Client: The target is glutaredoxin 2 from Nevskiaceae: MRLRLIGRPGCHLCEELLEALLAGFPNQAWTIEQVDVDSREDWQRRYGLKIPVLLDDDGSVVCATFFDAEALRDWLAQQGRRSAPAA

My starting design is a 68-residue minibinder: GRFEIDGLTVDYEARRDPRTGIYTQELAIRNRNGDEIVVFLASKKSPREMARHVRRILRAAARVLLAN

Computed backbone of the complex, before any changes:
């Protein structure tokens, strides 16, 4: 599963979100792209007051600011329905 | 490069885009069962400046992968 984490290095909420994601879903093969919001002006403008933000591959927000285990479970269930033709 | 920590295999690569000055780091962390966590980091901060953050990522991934 692939997610993008928009955040800032040294941001405590950003670090806590990643740690909670990995610990809360330990059986998922995660690919996490961490992006420093200050590396691009458009990211800073769009997300700079909302970080951390977890985005899916389509650029949709999965959760923001705080870890949301229910939002993650719902998102994973949705991905399983879309990705399960190989049974 | 590749190294081992506590029975985990870690593949590490770092690059700098000379056009933007953005560093990218890739960490692929695997246990003996083949479970894997991959983390990409993209920042204007260098790998040296990011070293504490990377150590936190490795510690968090290790807790999960060694418990599986």
């Amino acid at each position: 599963m692939r997610l993008r984490l928009i955040g800032r290095p040294g941001c405590h909420l950003c670090e806590e979100l990643l740690e909670a994601l990995l610990a809360g879903f330990p059986n998922q093969a995660w690919t996490i792209e961490q992006v420093d919001v200050d590396s691009r002006e458009d990211w800073q403008r769009r997300y700079g007051l909302k970080i951390p933000v977890l985005l899916d591959d389509d650029g949709s927000v999965v959760c923001a600011t705080f870890f949301d285990a229910e939002a993650l479970r719902d998102w994973l269930a949705q991905q399983g329905r879309r990705s399960a033709p190989a049974a | 490069g590749r190294f081992e920590i506590d029975g985990l295999t870690v593949d590490y690569e770092a690059r700098r885009d000379p056009r933007t000055g953005i560093y990218t780091q890739e960490l692929a962390i695997r246990n003996r069962n083949g479970d894997e966590i991959v983390v990409f980091l993209a920042s204007k901060k260098s790998p040296r400046e990011m070293a504490r953050h990377v150590r936190r990522i490795l510690r968090a991934a290790a807790r999960v992968l060694l418990a599986n």

Where does it sit?

Consultant: The binder's fourth strand pairs with a target strand through backbone hydrogen bonds to Trp30, Ile32, Gln34 and Asp36. Its helix lies alongside, reaching the target's Pro9, Glu15, Glu19 and Leu22. All structures and binding effects here are computed, not measured. Each trial mutates the template, meaning the best binder so far.

Client: What happens with Leu41Arg, Arg56Trp and Ile57Tyr?

Consultant: That variant is predicted to bind far worse. Leu41, on the pairing strand, rests against target Gln34, while Arg56, on the helix, forms salt bridges with target Glu15 and Glu19. Two larger helix residues may crowd the site, but the variant has no reliable placement to confirm this.

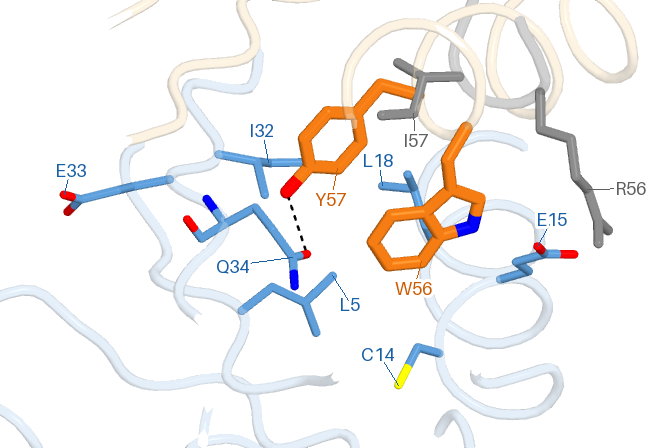
Arg56Trp and Ile57Tyr near target Glu15, Leu18 and Gln34, with old side chains gray, new ones orange and target residues blue. Dashes in these pictures mark polar contacts in a single prediction; the text counts only contacts that most of the models share.

Client: And Val38Asp, Arg56Tyr and Val64Ala?

Consultant: Predicted binding is much worse, with no dependable pose. In the template, Val38 pairs with target Trp30 and Ile32, and Val64 on the helix covers target Leu22 and Pro26. Aspartate suits strands poorly and alanine offers less nonpolar surface, so either could contribute.

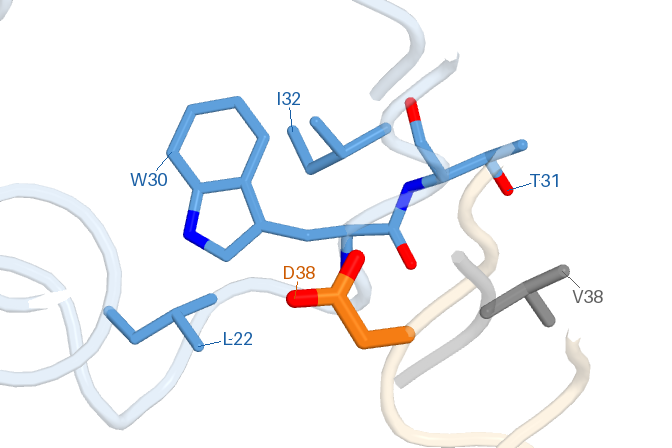
Val38Asp laid onto the template's pose, beside target Trp30, Thr31 and Ile32.

Client: How about Ile37Pro, Ser43Phe and Arg56Tyr?

Consultant: This is also predicted to bind far worse, and its position is uncertain. Proline may distort the strand where Ile37 meets target Leu22, and phenylalanine cannot reproduce the hydrogen bond from Ser43 to target Asp36.

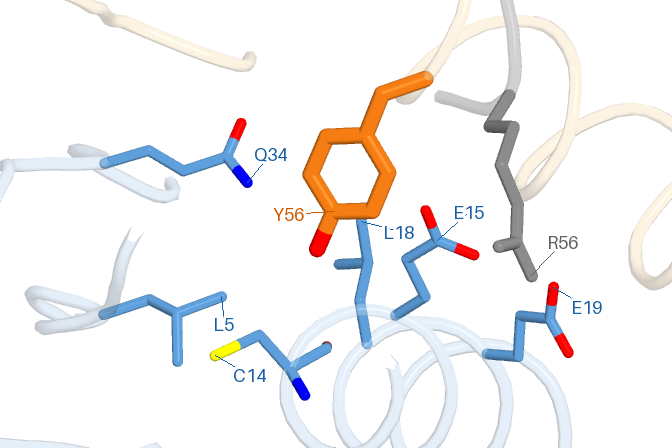
Arg56Tyr near target Glu15, Leu18 and Glu19.

Client: What about Ile22Met, Val38Lys and Ala42Ile?

Consultant: Much worse binding is predicted. Ile22, on the third strand, only grazes target Ser39, whereas Val38 and Ala42 both take part in the backbone pairing. Larger side chains might disturb that pairing, though no trustworthy complex emerges to show it.

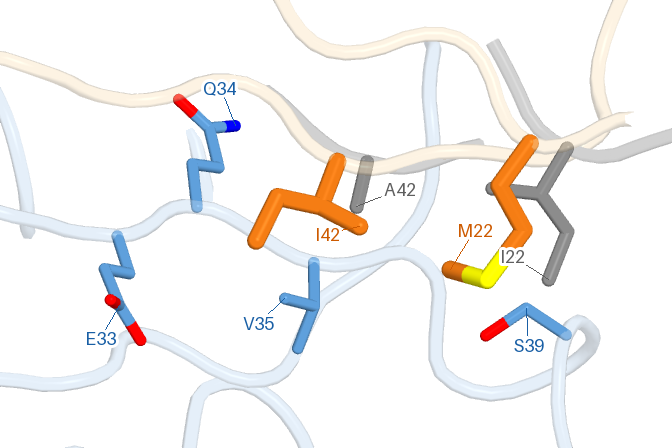
Ala42Ile and Ile22Met near target Gln34, Val35 and Ser39.

Client: What does Ile57Ser do?

Consultant: It is predicted to bind better, and becomes the template. Isoleucine at this helix position barely reaches target Leu18 and Gln34, while serine hydrogen-bonds to Gln34. A small hydroxyl group seems a better partner for that amide, even though binder Val39 loses its packing there.

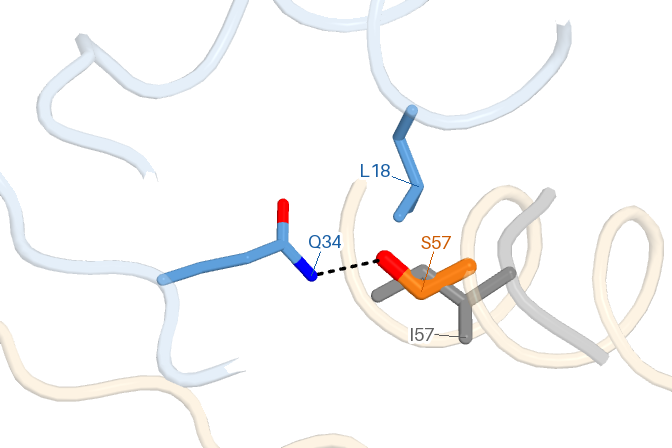
Ile57Ser beside target Leu18 and Gln34.

Client: And Val38Ile, Ser43Phe and Ser57Ala?

Consultant: Together they are predicted to make binding far worse, with no convincing pose. The hydroxyls that bond to target Asp36 and Gln34 both disappear. That is a plausible cost, but it cannot be separated from the change at position 38.

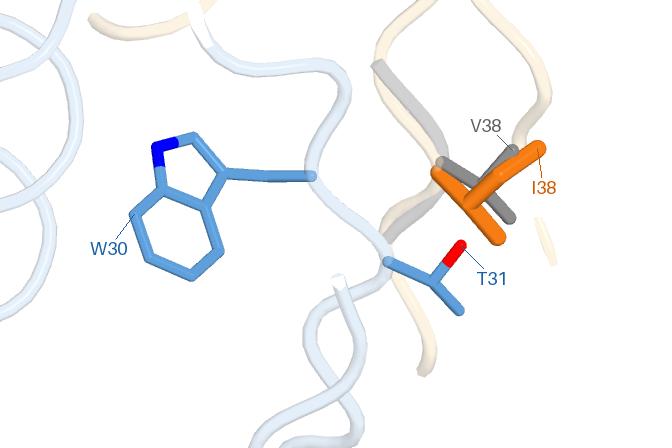
Val38Ile laid onto the template's pose, beside target Trp30 and Thr31.

Client: What about the loop mutations Lys44His, Lys45Arg and Asn68Arg?

Consultant: The variant is predicted to bind much worse. Position 44 trades target Ser39 for Asp36, and positions 45 and 68 lose hold of target Pro9 and Pro26, respectively. The binder also shifts, with Ile37 replacing Val38 as the backbone partner of target Trp30, which suggests the loops help align the strand.

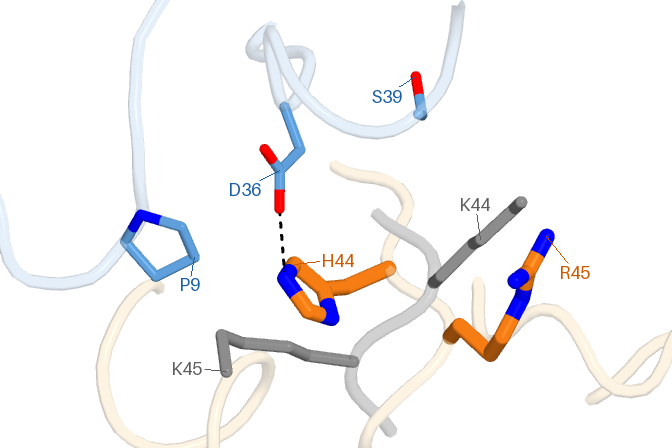
Lys44His and Lys45Arg near target Pro9, Asp36 and Ser39.

Client: How does Leu41Phe fare?

Consultant: It is predicted to bind about as well, so the template stays. Either side chain lies against target Gln34, and binder Ala60 loses a contact with target Glu19. The ring apparently fits without adding much.

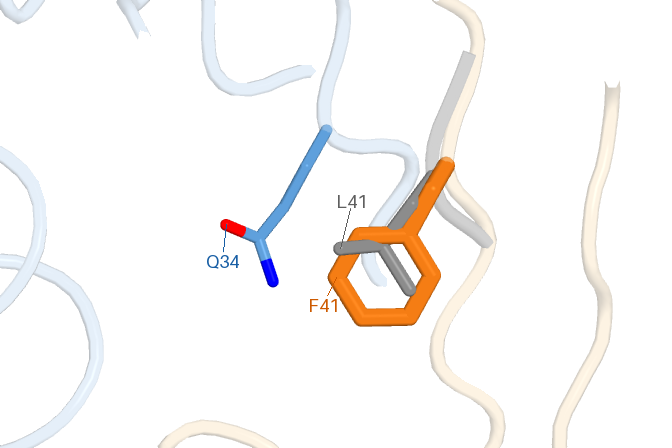
Leu41Phe beside target Gln34.

Client: And Ile37Leu?

Consultant: Predicted binding is far worse. Position 37 leaves target Leu22 and pairs with Trp30, while binder residues 39 and 41 now pair with target Ile32 and Gln34. The strand has slipped by one residue. Isoleucine branches close to the backbone, and that shape may hold the original alignment.

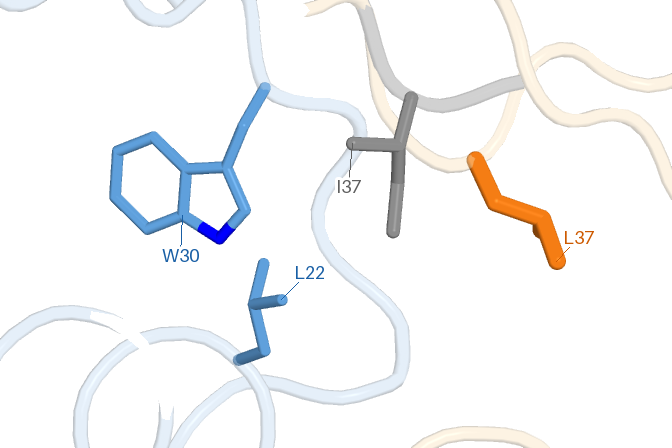
Ile37Leu near target Leu22 and Trp30.

Client: What comes of Val39Tyr?

Consultant: It is predicted to bind much worse. Val39, midway along the pairing strand, just brushes target Ile32 and Gln34. Tyrosine is probably too large for that space, although the variant cannot be placed with confidence.

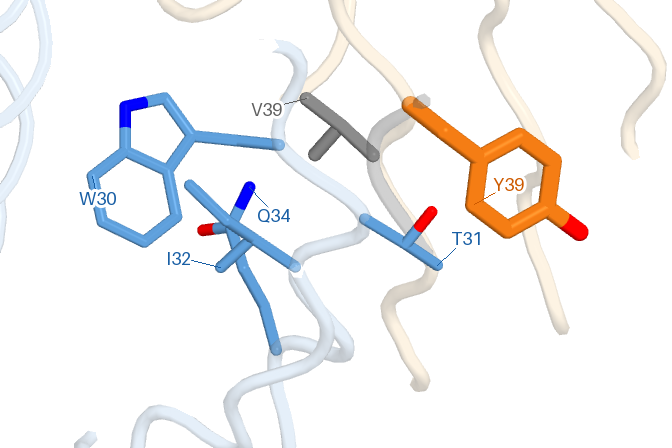
Val39Tyr near target Ile32 and Gln34.

Client: How about Val38Ser, His53Leu and Arg56Met?

Consultant: Far worse binding is predicted, again without a settled pose. The helix gives up the His53 hydrogen bond to target Gln34 and the Arg56 salt bridge to target Glu15. Serine also favors strands less than valine, so the cause remains open.

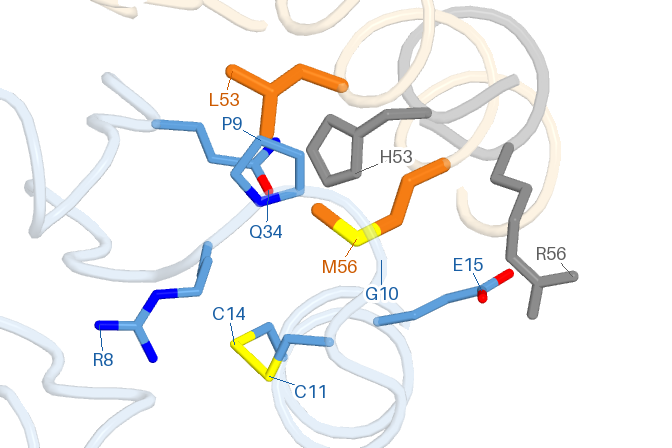
Arg56Met and His53Leu near target Pro9, Glu15 and Gln34.

Client: And Ile22Ser?

Consultant: This one is predicted to bind worse. In the current template, Ile22 leans on target Arg40, and the shorter serine makes no lasting contact. New packing by the fourth strand against target Gln34 and Val35 apparently does not compensate.

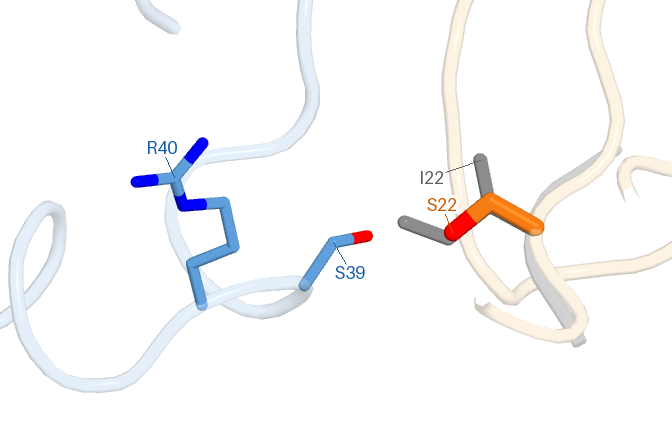
Ile22Ser near target Ser39 and Arg40.

Client: What does Val39Leu do?

Consultant: It is predicted to bind better and is carried forward. Leucine packs against target Ile32, which valine hardly reaches. Given the tyrosine result, this space seems to reward a little more hydrocarbon but not a large polar ring.

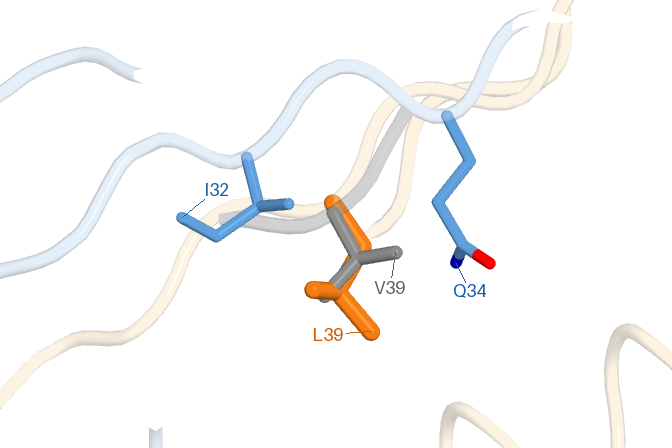
Val39Leu beside target Ile32 and Gln34.

Client: What about Phe40Met, His53Phe and Arg56His?

Consultant: Predicted binding is essentially unchanged, and the template stays. Met40 keeps the backbone pairing but loses target Thr31. Phe53 replaces the hydrogen bond to target Gln34 with packing on Glu15 and Gln34, and His56 touches target Glu15 without salt bridges. Those bridges therefore seem dispensable in this combination, perhaps offset by the added packing.

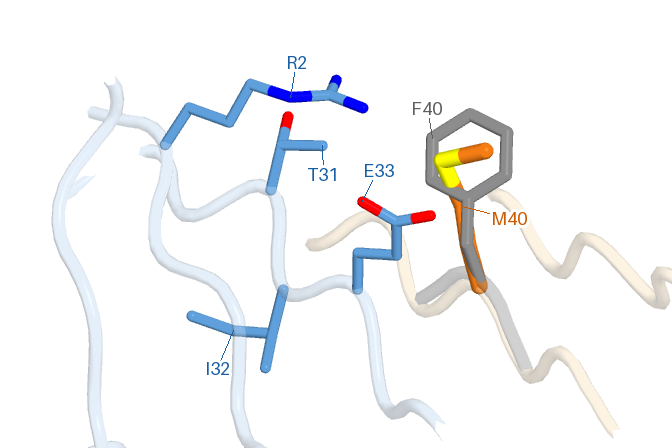
Phe40Met near target Thr31, Ile32 and Glu33.

Client: And Val38Phe, Lys45Ser and Ala60Met?

Consultant: That combination is predicted to bind far worse, and yields no reliable complex. It adds bulk where Val38 meets target Thr31 and where Ala60, on the helix, skims target Glu19 and Leu22. Crowding may matter, as may removing the lysine that rests on target Pro9.

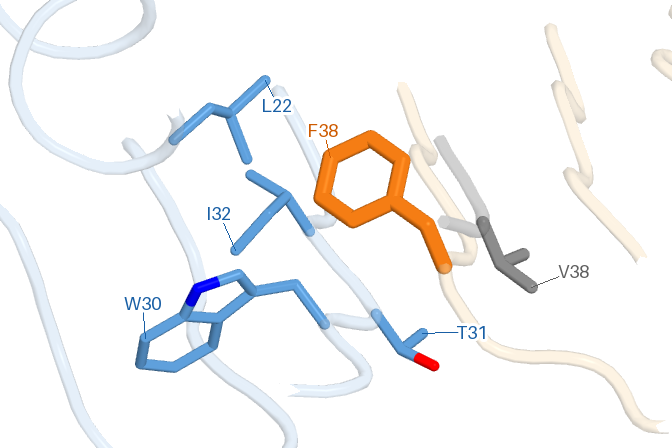
Val38Phe laid onto the template's pose, near target Trp30, Thr31 and Ile32.

Client: How do Phe40Ile, Leu41Phe and Arg52Pro fare?

Consultant: The variant is predicted to bind better, and all three enter the template. The contacts do not explain why. Ile40 keeps the backbone pairing and target Glu33 but loses Thr31, Phe41 stays on target Gln34, and Leu39 loses its packing on target Ile32. Helix position 52 has no steady target contact before or after. Local backbone preferences could be involved, but no single mutation can take the credit.

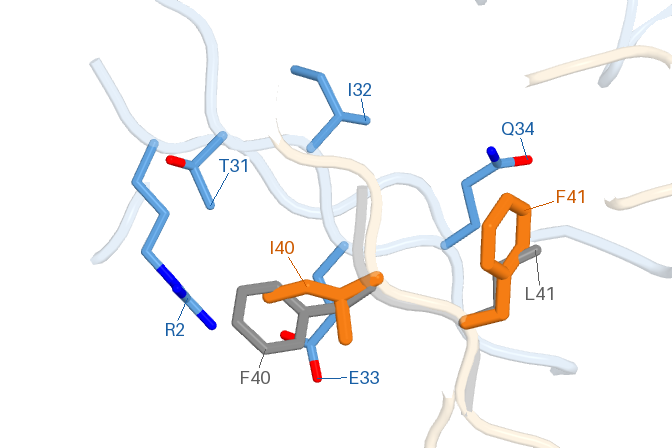
Phe40Ile and Leu41Phe near target Thr31, Glu33 and Gln34.

Client: What about Lys45Asp, His53Tyr and Ala61Leu?

Consultant: Much worse binding is predicted. Asp45 brings a negative charge close to target Asp36, Tyr53 lacks histidine's hydrogen bonds to target Glu15 and Gln34, and Arg56 loses its bridge to target Glu19. These costs seem to outweigh the added packing, including Leu61 against target Leu22.

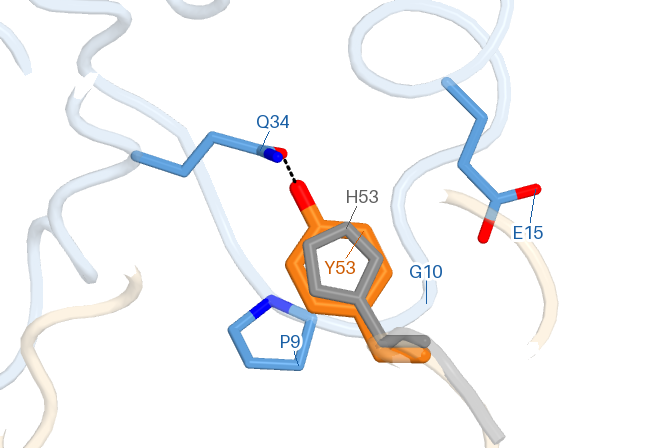
His53Tyr near target Pro9, Glu15 and Gln34.

Client: Which design is best overall?

Consultant: The template carrying Val39Leu, Phe40Ile, Leu41Phe, Arg52Pro and Ile57Ser. It is predicted to bind far better than the start, with a confidently modelled interface: GRFEIDGLTVDYEARRDPRTGIYTQELAIRNRNGDEIVLIFASKKSPREMAPHVRRSLRAAARVLLAN

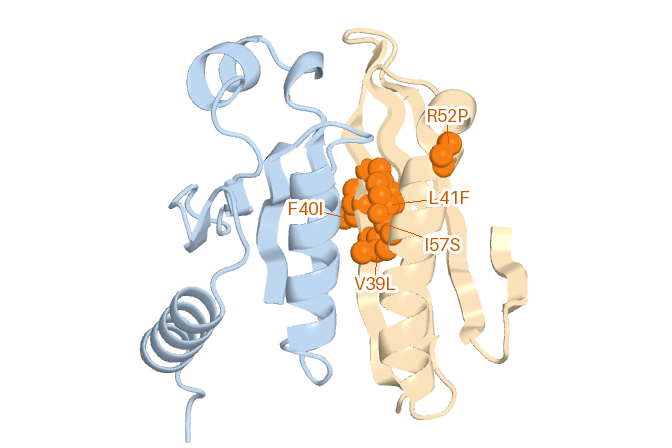
The final complex, with the target pale blue, the binder pale orange and side chains that differ from the start as orange spheres.

Client: So what does this target want from a binder?

Consultant: The predictions favor a strand whose residues 38, 40 and 42 pair with the target backbone from Trp30 to Asp36. They favor isoleucine at 37 against target Leu22, leucine at 39, leucine or phenylalanine at 41, and isoleucine at 22 against target Arg40. Serines at 43 and 57 supply hydrogen bonds to target Asp36 and Gln34. His53 and Arg56 suit the acidic patch at target Glu15 and Glu19, though one combination relying on packing does about as well.

They disfavor shifting the strand, putting tyrosine at 39 or shrinking position 22 to serine. Replacing Val38 or Ser43, or placing an acid near target Asp36, also looks risky, although that evidence comes only from combined mutations.